Reading the interface of a minibinder for a DUF5069 protein

The starting design is a helical minibinder of 70 residues, modelled against a bacterial DUF5069 domain-containing protein. The structures are computed, and every effect on binding is a prediction drawn from them, with nothing measured.

Target sequence: MQVNGLRSPFQKGSGLYHFSRMLDKIRLHQAGQLPEEYHPNFGLRAGLDGHLCGFLGVEHADVYERVRQGGSDDEVAEWCFQRGLRPSKMQLRIWNEFARKFGWNDIAAKFLARMKQEDGLEHRTDIVTAFELIDLREGREGESPNET

Starting binder: SKLIVQAMADFFGMSEEEAARIFSGIKTEAGLRALIAKAENKPPLDDEEELDKALLIKVLKKEIIKRRRQ

Predicted starting complex, target first:
């Protein structure tokens, strides 16, 4: 399903995978435009939103309120860094390698398998991460965010 | 249907046979919403159960949409 205004988790914001997408989900939610099937994972502590907020040392609910006040992705990121962690280059690498592999041999592996089962994708053994499944579901399979 | 039964078994800690029996008896949208509320009111023990919970709620909400179309 394509959702206007919802970026790929591969697209970095302030050096962080998933950050731009997390803000898009918040903006869509505040506008009443986030599809219902995205709501159970919205800000979920054990999901990518929750892990990103935990990494940055902020609460998803506080980021939600900050986004309500407006401003750019960079302004929201700076607000997160001032309240929590400003990641070093090494910390950015650690987050980015974790995030792009989420669902592979980790706590989310069963969740990913169930989501693939829901989509009739059990045969797609090449899809092994949440990022890959998200881009397939949203019509971005085969795009390379690093090319731009 | 089979995914819903598996998700119920995963989160509520019951057999797939018991989950299938319970789900087959849910004939109304109100019944599906009651099951969603039951899931929402059960705190997860750990991160894996939190993911199990989120999946169950997601697939139950999709079932409601599916039944509204028919």
């Amino acid at each position: 399903m394509q959702v206007n205004g919802l970026r790929s988790p591969f697209q970095k914001g302030s050096g962080l995978y998933h950050f731009s997408r997390m803000l898009d989900k918040i903006r869509l939610h505040q506008a009443g435009q986030l599809p219902e099937e995205y709501h159970p994972n919205f800000g979920l502590r054990a999901g990518l939103d929750g892990h990103l907020c935990g990494f940055l040392g902020v609460e998803h609910a506080d980021v939600y309120e900050r986004v309500r006040q407006g401003g750019s992705d960079d302004e929201v990121a700076e607000w997160c860094f001032q309240r929590g962690l400003r990641p070093s280059k090494m910390q950015l690498r650690i987050w980015n390698e974790f995030a792009r592999k989420f669902g592979w041999n980790d706590i989310a592996a069963k969740f990913l398998a169930r989501m693939k089962q829901e989509d009739g994708l059990e045969h797609r053994t090449d899809i092994v991460t949440a990022f890959e499944l998200i881009d397939l579901r949203e019509g971005r399979e085969g795009e390379s965010p690093n090319e731009t | 249907s089979k995914l819903i039964v598996q998700a119920m078994a995963d989160f509520f800690g019951m057999s797939e046979e018991e989950a299938a029996r319970i789900f087959s008896g849910i004939k109304t949208e109100a019944g599906l919403r009651a099951l969603i509320a039951k899931a929402e009111n059960k705190p997860p023990l750990d991160d894996e159960e939190e993911l199990d919970k989120a999946l169950l709620i997601k697939v139950l909400k999709k079932e409601i949409i599916k039944r509204r179309r028919q």

The binder's fourth helix lies across the target's Pro40, a loop running through Leu44, Arg45 and Ala46, and a helix carrying Lys110, Phe111 and Arg114. The binder's first helix meets the target at Arg114, Gln117 and Glu118. Each variant makes one substitution in the binder and is compared with the parent sequence, the best design up to that point.

The first variant is Leu51→Phe, in the fourth helix, where leucine nestles against the target's Ala46, Ala108 and Phe111. It is predicted to bind more weakly. The model cannot place this binder reliably, but a rigid ring may suit the space less well than leucine does.

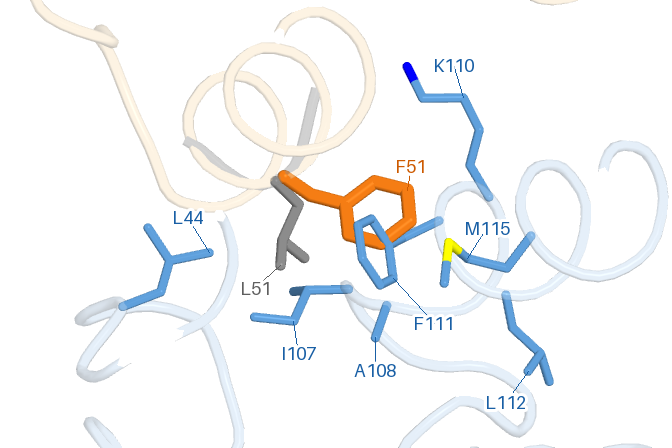
Leu51→Phe overlaid on the parent's pose near target Ala108 and Phe111, with the old side chain gray, the new one orange and target residues blue. Here and below, any dashes link polar atoms that lie close in one sampled model; the text goes by what most predictions agree on, which may be fewer bonds.

In the first helix, Asp10→Tyr replaces an acid that forms a salt bridge with the target's Arg114. The substitution is expected to reduce affinity. No dependable binding mode emerges, plausibly because neutral tyrosine cannot supply the charge that pairs with arginine.

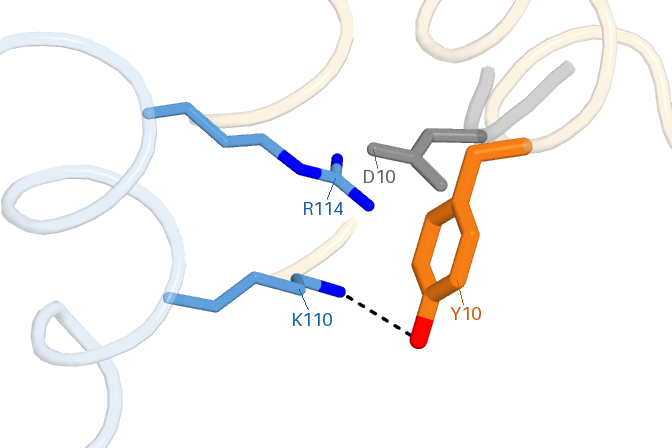
Asp10→Tyr beside target Lys110 and Arg114.

Glu50→Arg changes a fourth-helix residue that rests against the target's Leu44, Arg45 and Ala46, pairs with Arg45 and hydrogen-bonds to the Ala46 backbone. Weaker binding is predicted, and the variant's placement is uncertain. The new positive charge would probably be repelled by Arg45.

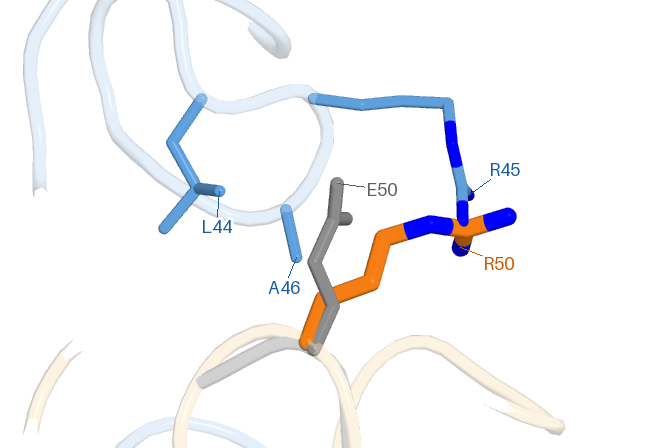
Glu50→Arg overlaid on the parent's pose beside target Leu44, Arg45 and Ala46.

Ala7→Met lengthens a first-helix side chain that has no consistent contact with the target. This is expected to enhance affinity, and the variant becomes the parent sequence. Methionine reaches the target's Arg114, where it may shelter the hydrocarbon stretch of the arginine. Elsewhere, the binder's Gln6 stops packing against Arg114, while its Asp52 and Lys61 gain salt bridges to Arg114 and Glu36, respectively.

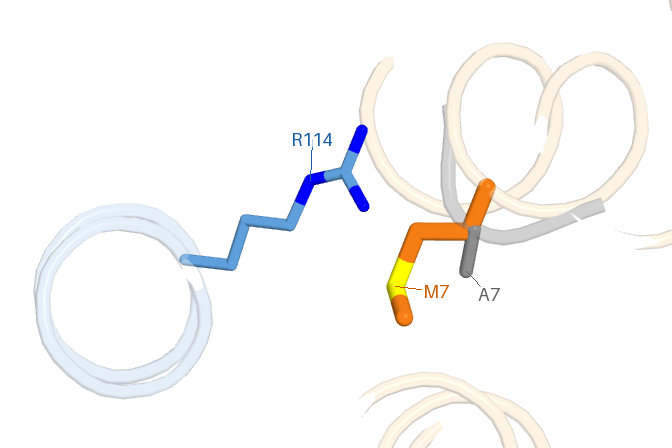
Ala7→Met next to target Arg114.

With Met7 in place, Leu51→Phe again replaces the leucine that sits against the target's Ala46, Ala108 and Phe111 in the starting model. The variant is predicted to bind much more weakly. Its position is again unresolved, and a poor fit for the ring remains a reasonable guess.

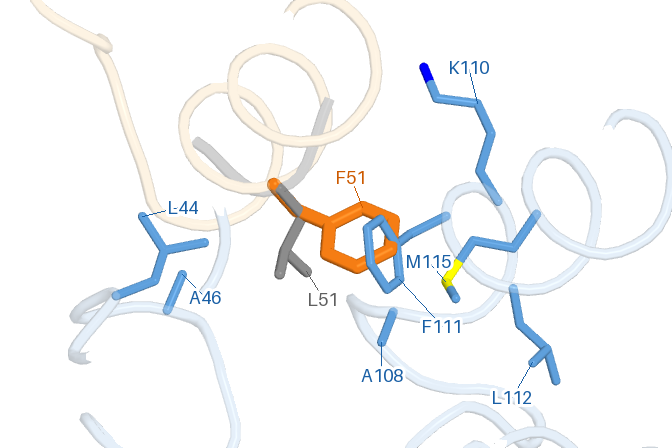
Leu51→Phe overlaid on the parent's pose near target Ala46, Ala108 and Phe111.

Arg69→Lys exchanges basic residues at the end of the fourth helix, where arginine makes no lasting target contact. Predicted affinity is essentially unchanged, so the parent stays. Lysine does not engage the target either. The binder's Lys58 and Lys61 lose salt bridges to Glu37 and Glu36, which suggests those pairings matter little.

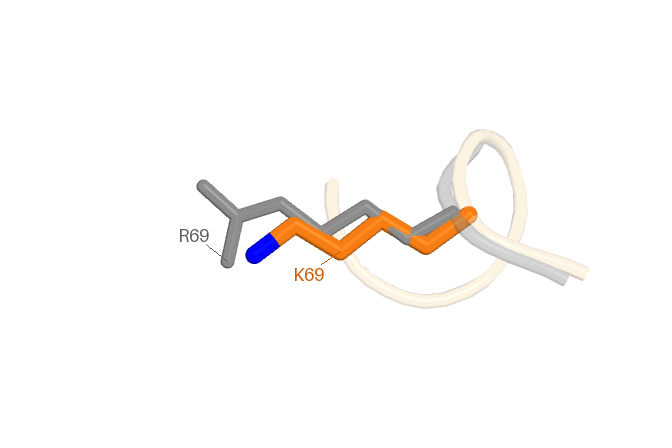
Arg69→Lys, with no target residue close enough to be drawn.

Leu55→Gln puts an amide in the fourth helix where leucine lies against the target's Phe111, Arg114 and Met115. Affinity is expected to fall. Glutamine still touches Phe111 and Arg114 and adds a hydrogen bond to the Phe111 backbone, but it misses Met115, and the binder's Lys61 parts from Glu36. The new bond probably cannot repay the cost of burying a polar group on a greasy surface.

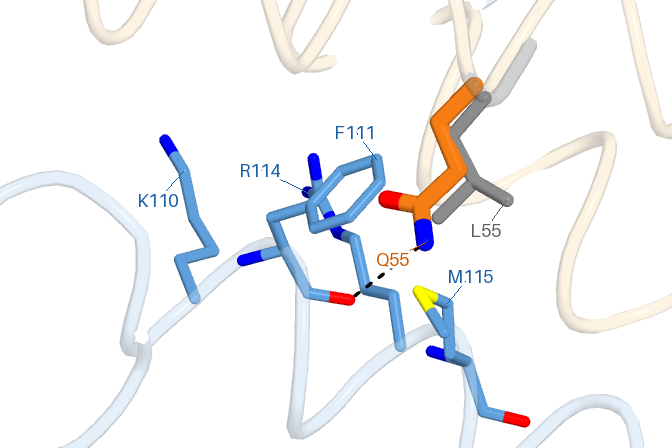
Leu55→Gln among target Lys110, Phe111, Arg114 and Met115.

Leu3→Gln makes the same exchange in the first helix, where leucine leans on the target's Arg114, Gln117 and Glu118. This variant is predicted to bind more weakly, and its binding mode is unclear. Although those target residues have polar tips, their carbon stems may prefer a nonpolar neighbor.

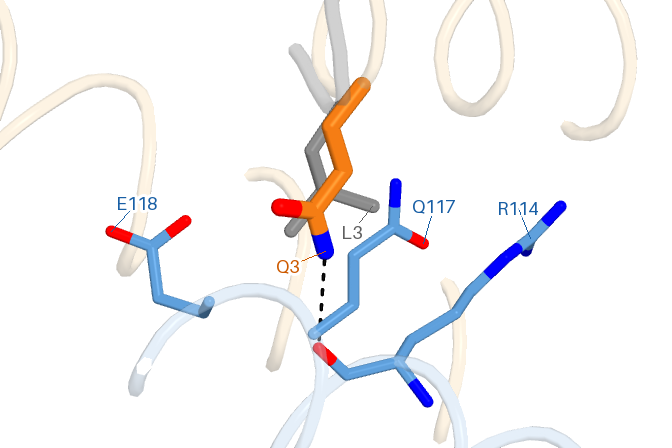
Leu3→Gln beside target Arg114, Gln117 and Glu118.

Glu48→Leu replaces a fourth-helix acid that lies along the target's Lys110 and pairs with its charge. A large reduction in affinity is expected. The model offers no trustworthy arrangement, so the lost salt bridge is only a candidate explanation.

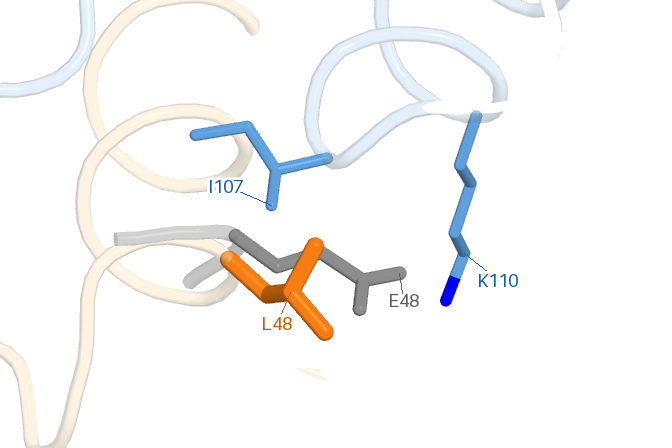
Glu48→Leu near target Ile107 and Lys110.

Leu45→Lys falls in the loop before the binder's fourth helix, where leucine has no regular contact with the target. The variant is predicted to bind more tightly and takes over as the parent sequence. The contacts do not explain why: lysine also stays clear of the target, and the binder's Lys58 and Lys61 lose their salt bridges to Glu37 and Glu36. A polar side chain may simply suit this loop better.

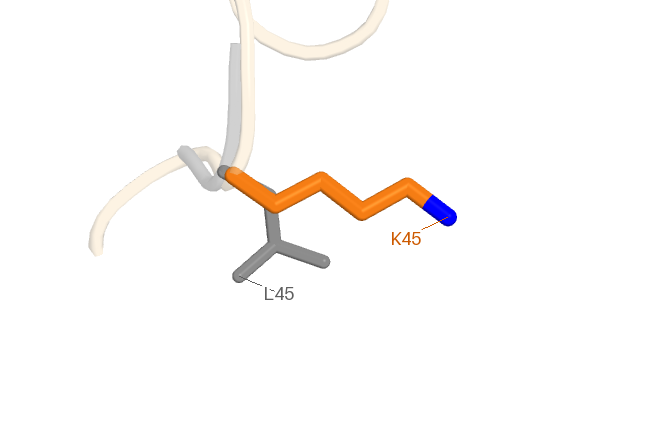
Leu45→Lys, with no target residue near enough to show.

On this parent, Arg69→Lys revisits the helix-end arginine, which still has no steady partner on the target. Binding is predicted to stay about the same, and the substitution is not kept. Lysine finds no partner either, and the binder's Asp47 and Ala54 slip away from Ile107 and Leu44 at no apparent cost.

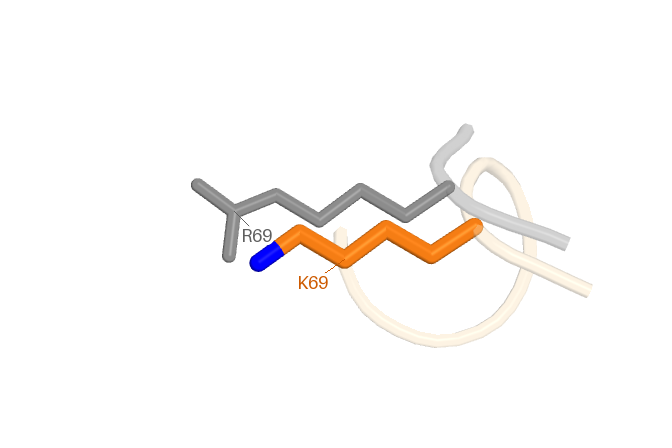
Arg69→Lys, too far from the target for any of its residues to be drawn.

Met7→Ser shortens the first-helix side chain that rests on the target's Arg114. The change is expected to reduce affinity. Serine only grazes Arg114, and the binder's Leu3, Asp47 and Glu48 each lose a packing contact, although Lys58 and Lys61 gain interactions. Taken with the alanine result, this suggests that position 7 benefits from a longer nonpolar side chain.

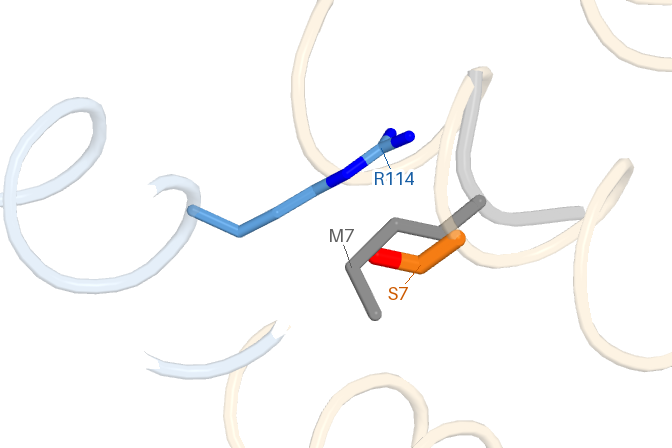
Met7→Ser next to target Arg114.

Leu51→Phe now comes on the parent carrying Met7 and Lys45, where leucine touches the target's Ala46, Ile107, Ala108 and Phe111. Far weaker binding is predicted. The complex is once more too uncertain to interpret, though the result fits a site shaped for leucine.

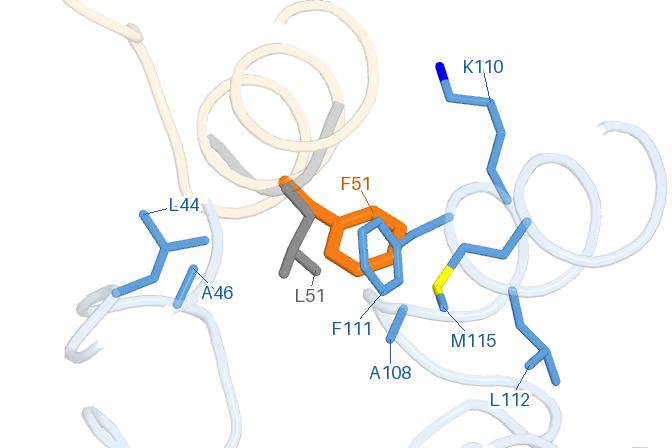
Leu51→Phe overlaid on the parent's pose among target Leu44, Ala46, Ala108 and Phe111.

Lys58→Ala trims a fourth-helix residue that touches the target's Pro40 and holds its positive charge near Arg137. The substitution is expected to enhance affinity and is carried forward. Alanine keeps the Pro40 contact, while the binder's Asp47 loses touch with Ile107. The likely gain is relief from repulsion, and alanine also favors helices.

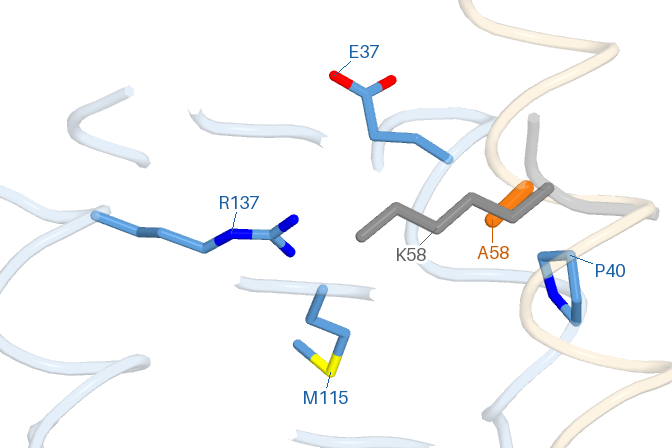
Lys58→Ala near target Glu37, Pro40, Met115 and Arg137.

With Ala58 included, Leu51→Phe again swaps out the leucine facing the target's Ala46, Ala108 and Phe111. This variant is predicted to bind far more weakly. Here the ring can be placed, keeping those neighbors and adding Leu44, Gly47 and Phe102. However, the binder's Leu3 loses Gln117, Asp52 loses its salt bridge to Lys110, and Leu55 loses Met115. The ring seems to gain its contacts by unsettling the rest of the interface.

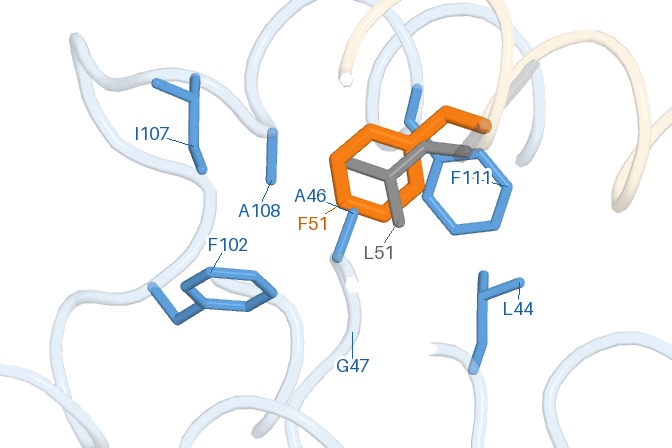
Leu51→Phe among target Leu44, Ala46, Gly47, Phe102, Ala108 and Phe111.

Glu50→Asn substitutes a shorter, neutral residue for the glutamate that, in this parent, touches the target's Leu44 and Ala46 and hydrogen-bonds to the Ala46 backbone. Affinity is expected to drop sharply. Asparagine makes no consistent target contact. The binder's Asp47, Asp52 and Ala54 also lose interactions, while Ile65 picks up Glu36. With arginine also unfavorable here, the loop appears to need glutamate's combination of reach and negative charge.

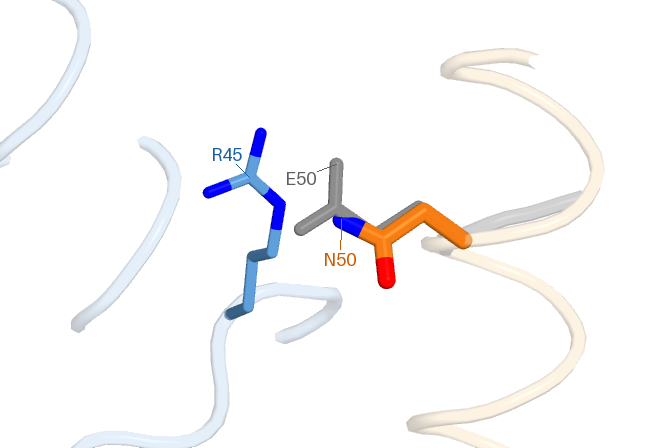
Glu50→Asn near target Arg45, with the parent overlaid on the variant's pose.

Asp52→Leu replaces a fourth-helix acid that forms salt bridges with the target's Lys110 and Arg114. The variant is predicted to bind more tightly and becomes the parent sequence. Leucine settles against Lys110 and Phe111, and the binder's Gln6 gains a hydrogen bond to Arg114. Met7 no longer packs against Arg114, and Glu48 loses its salt bridge to Lys110. Extending the nonpolar patch around Phe111 probably outweighs the lost charge pairs, which water can weaken considerably.

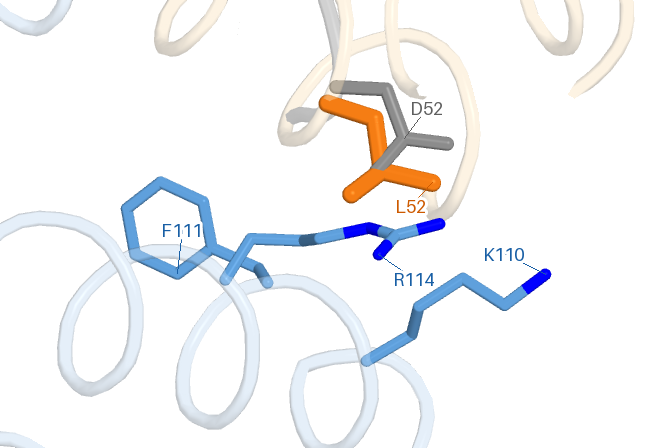
Asp52→Leu beside target Lys110, Phe111 and Arg114.

That variant is the best design overall, combining Ala7→Met, Leu45→Lys, Lys58→Ala and Asp52→Leu. It is predicted to bind much more tightly than the starting design, and its interface is modelled with confidence.

Final binder: SKLIVQMMADFFGMSEEEAARIFSGIKTEAGLRALIAKAENKPPKDDEEELLKALLIAVLKKEIIKRRRQ

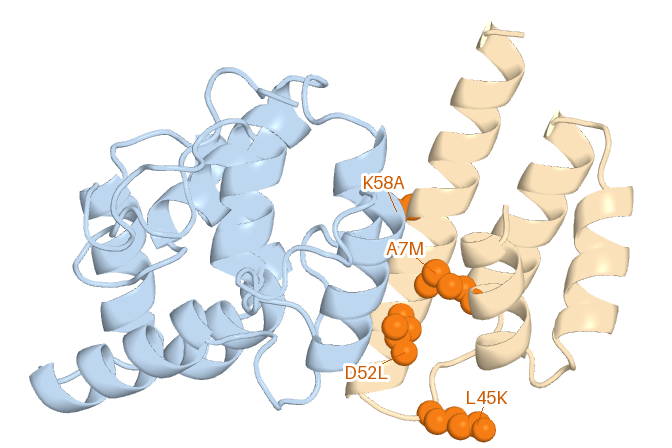
The final complex, with the target pale blue, the binder pale orange and the side chains that differ from the start as orange spheres.

For this target, the predictions favor a nonpolar center, with leucines at binder positions 51, 52 and 55 gathered around the target's Phe111. Around it, they favor Glu50 against the Arg45 and Ala46 loop, Asp10 paired with Arg114, and Leu3 against Arg114, Gln117 and Glu118. Met7, Lys45 and Glu48 are each preferred over the alternatives tried, although none makes a steady target contact in the final model. Position 58, over Pro40, does better with a small neutral side chain, while arginine and lysine serve equally at 69. The models argue against phenylalanine at 51, glutamine at 3 or 55, a positive charge near the target's Arg45 or Arg137, and giving up the acids at 10, 48 or 50.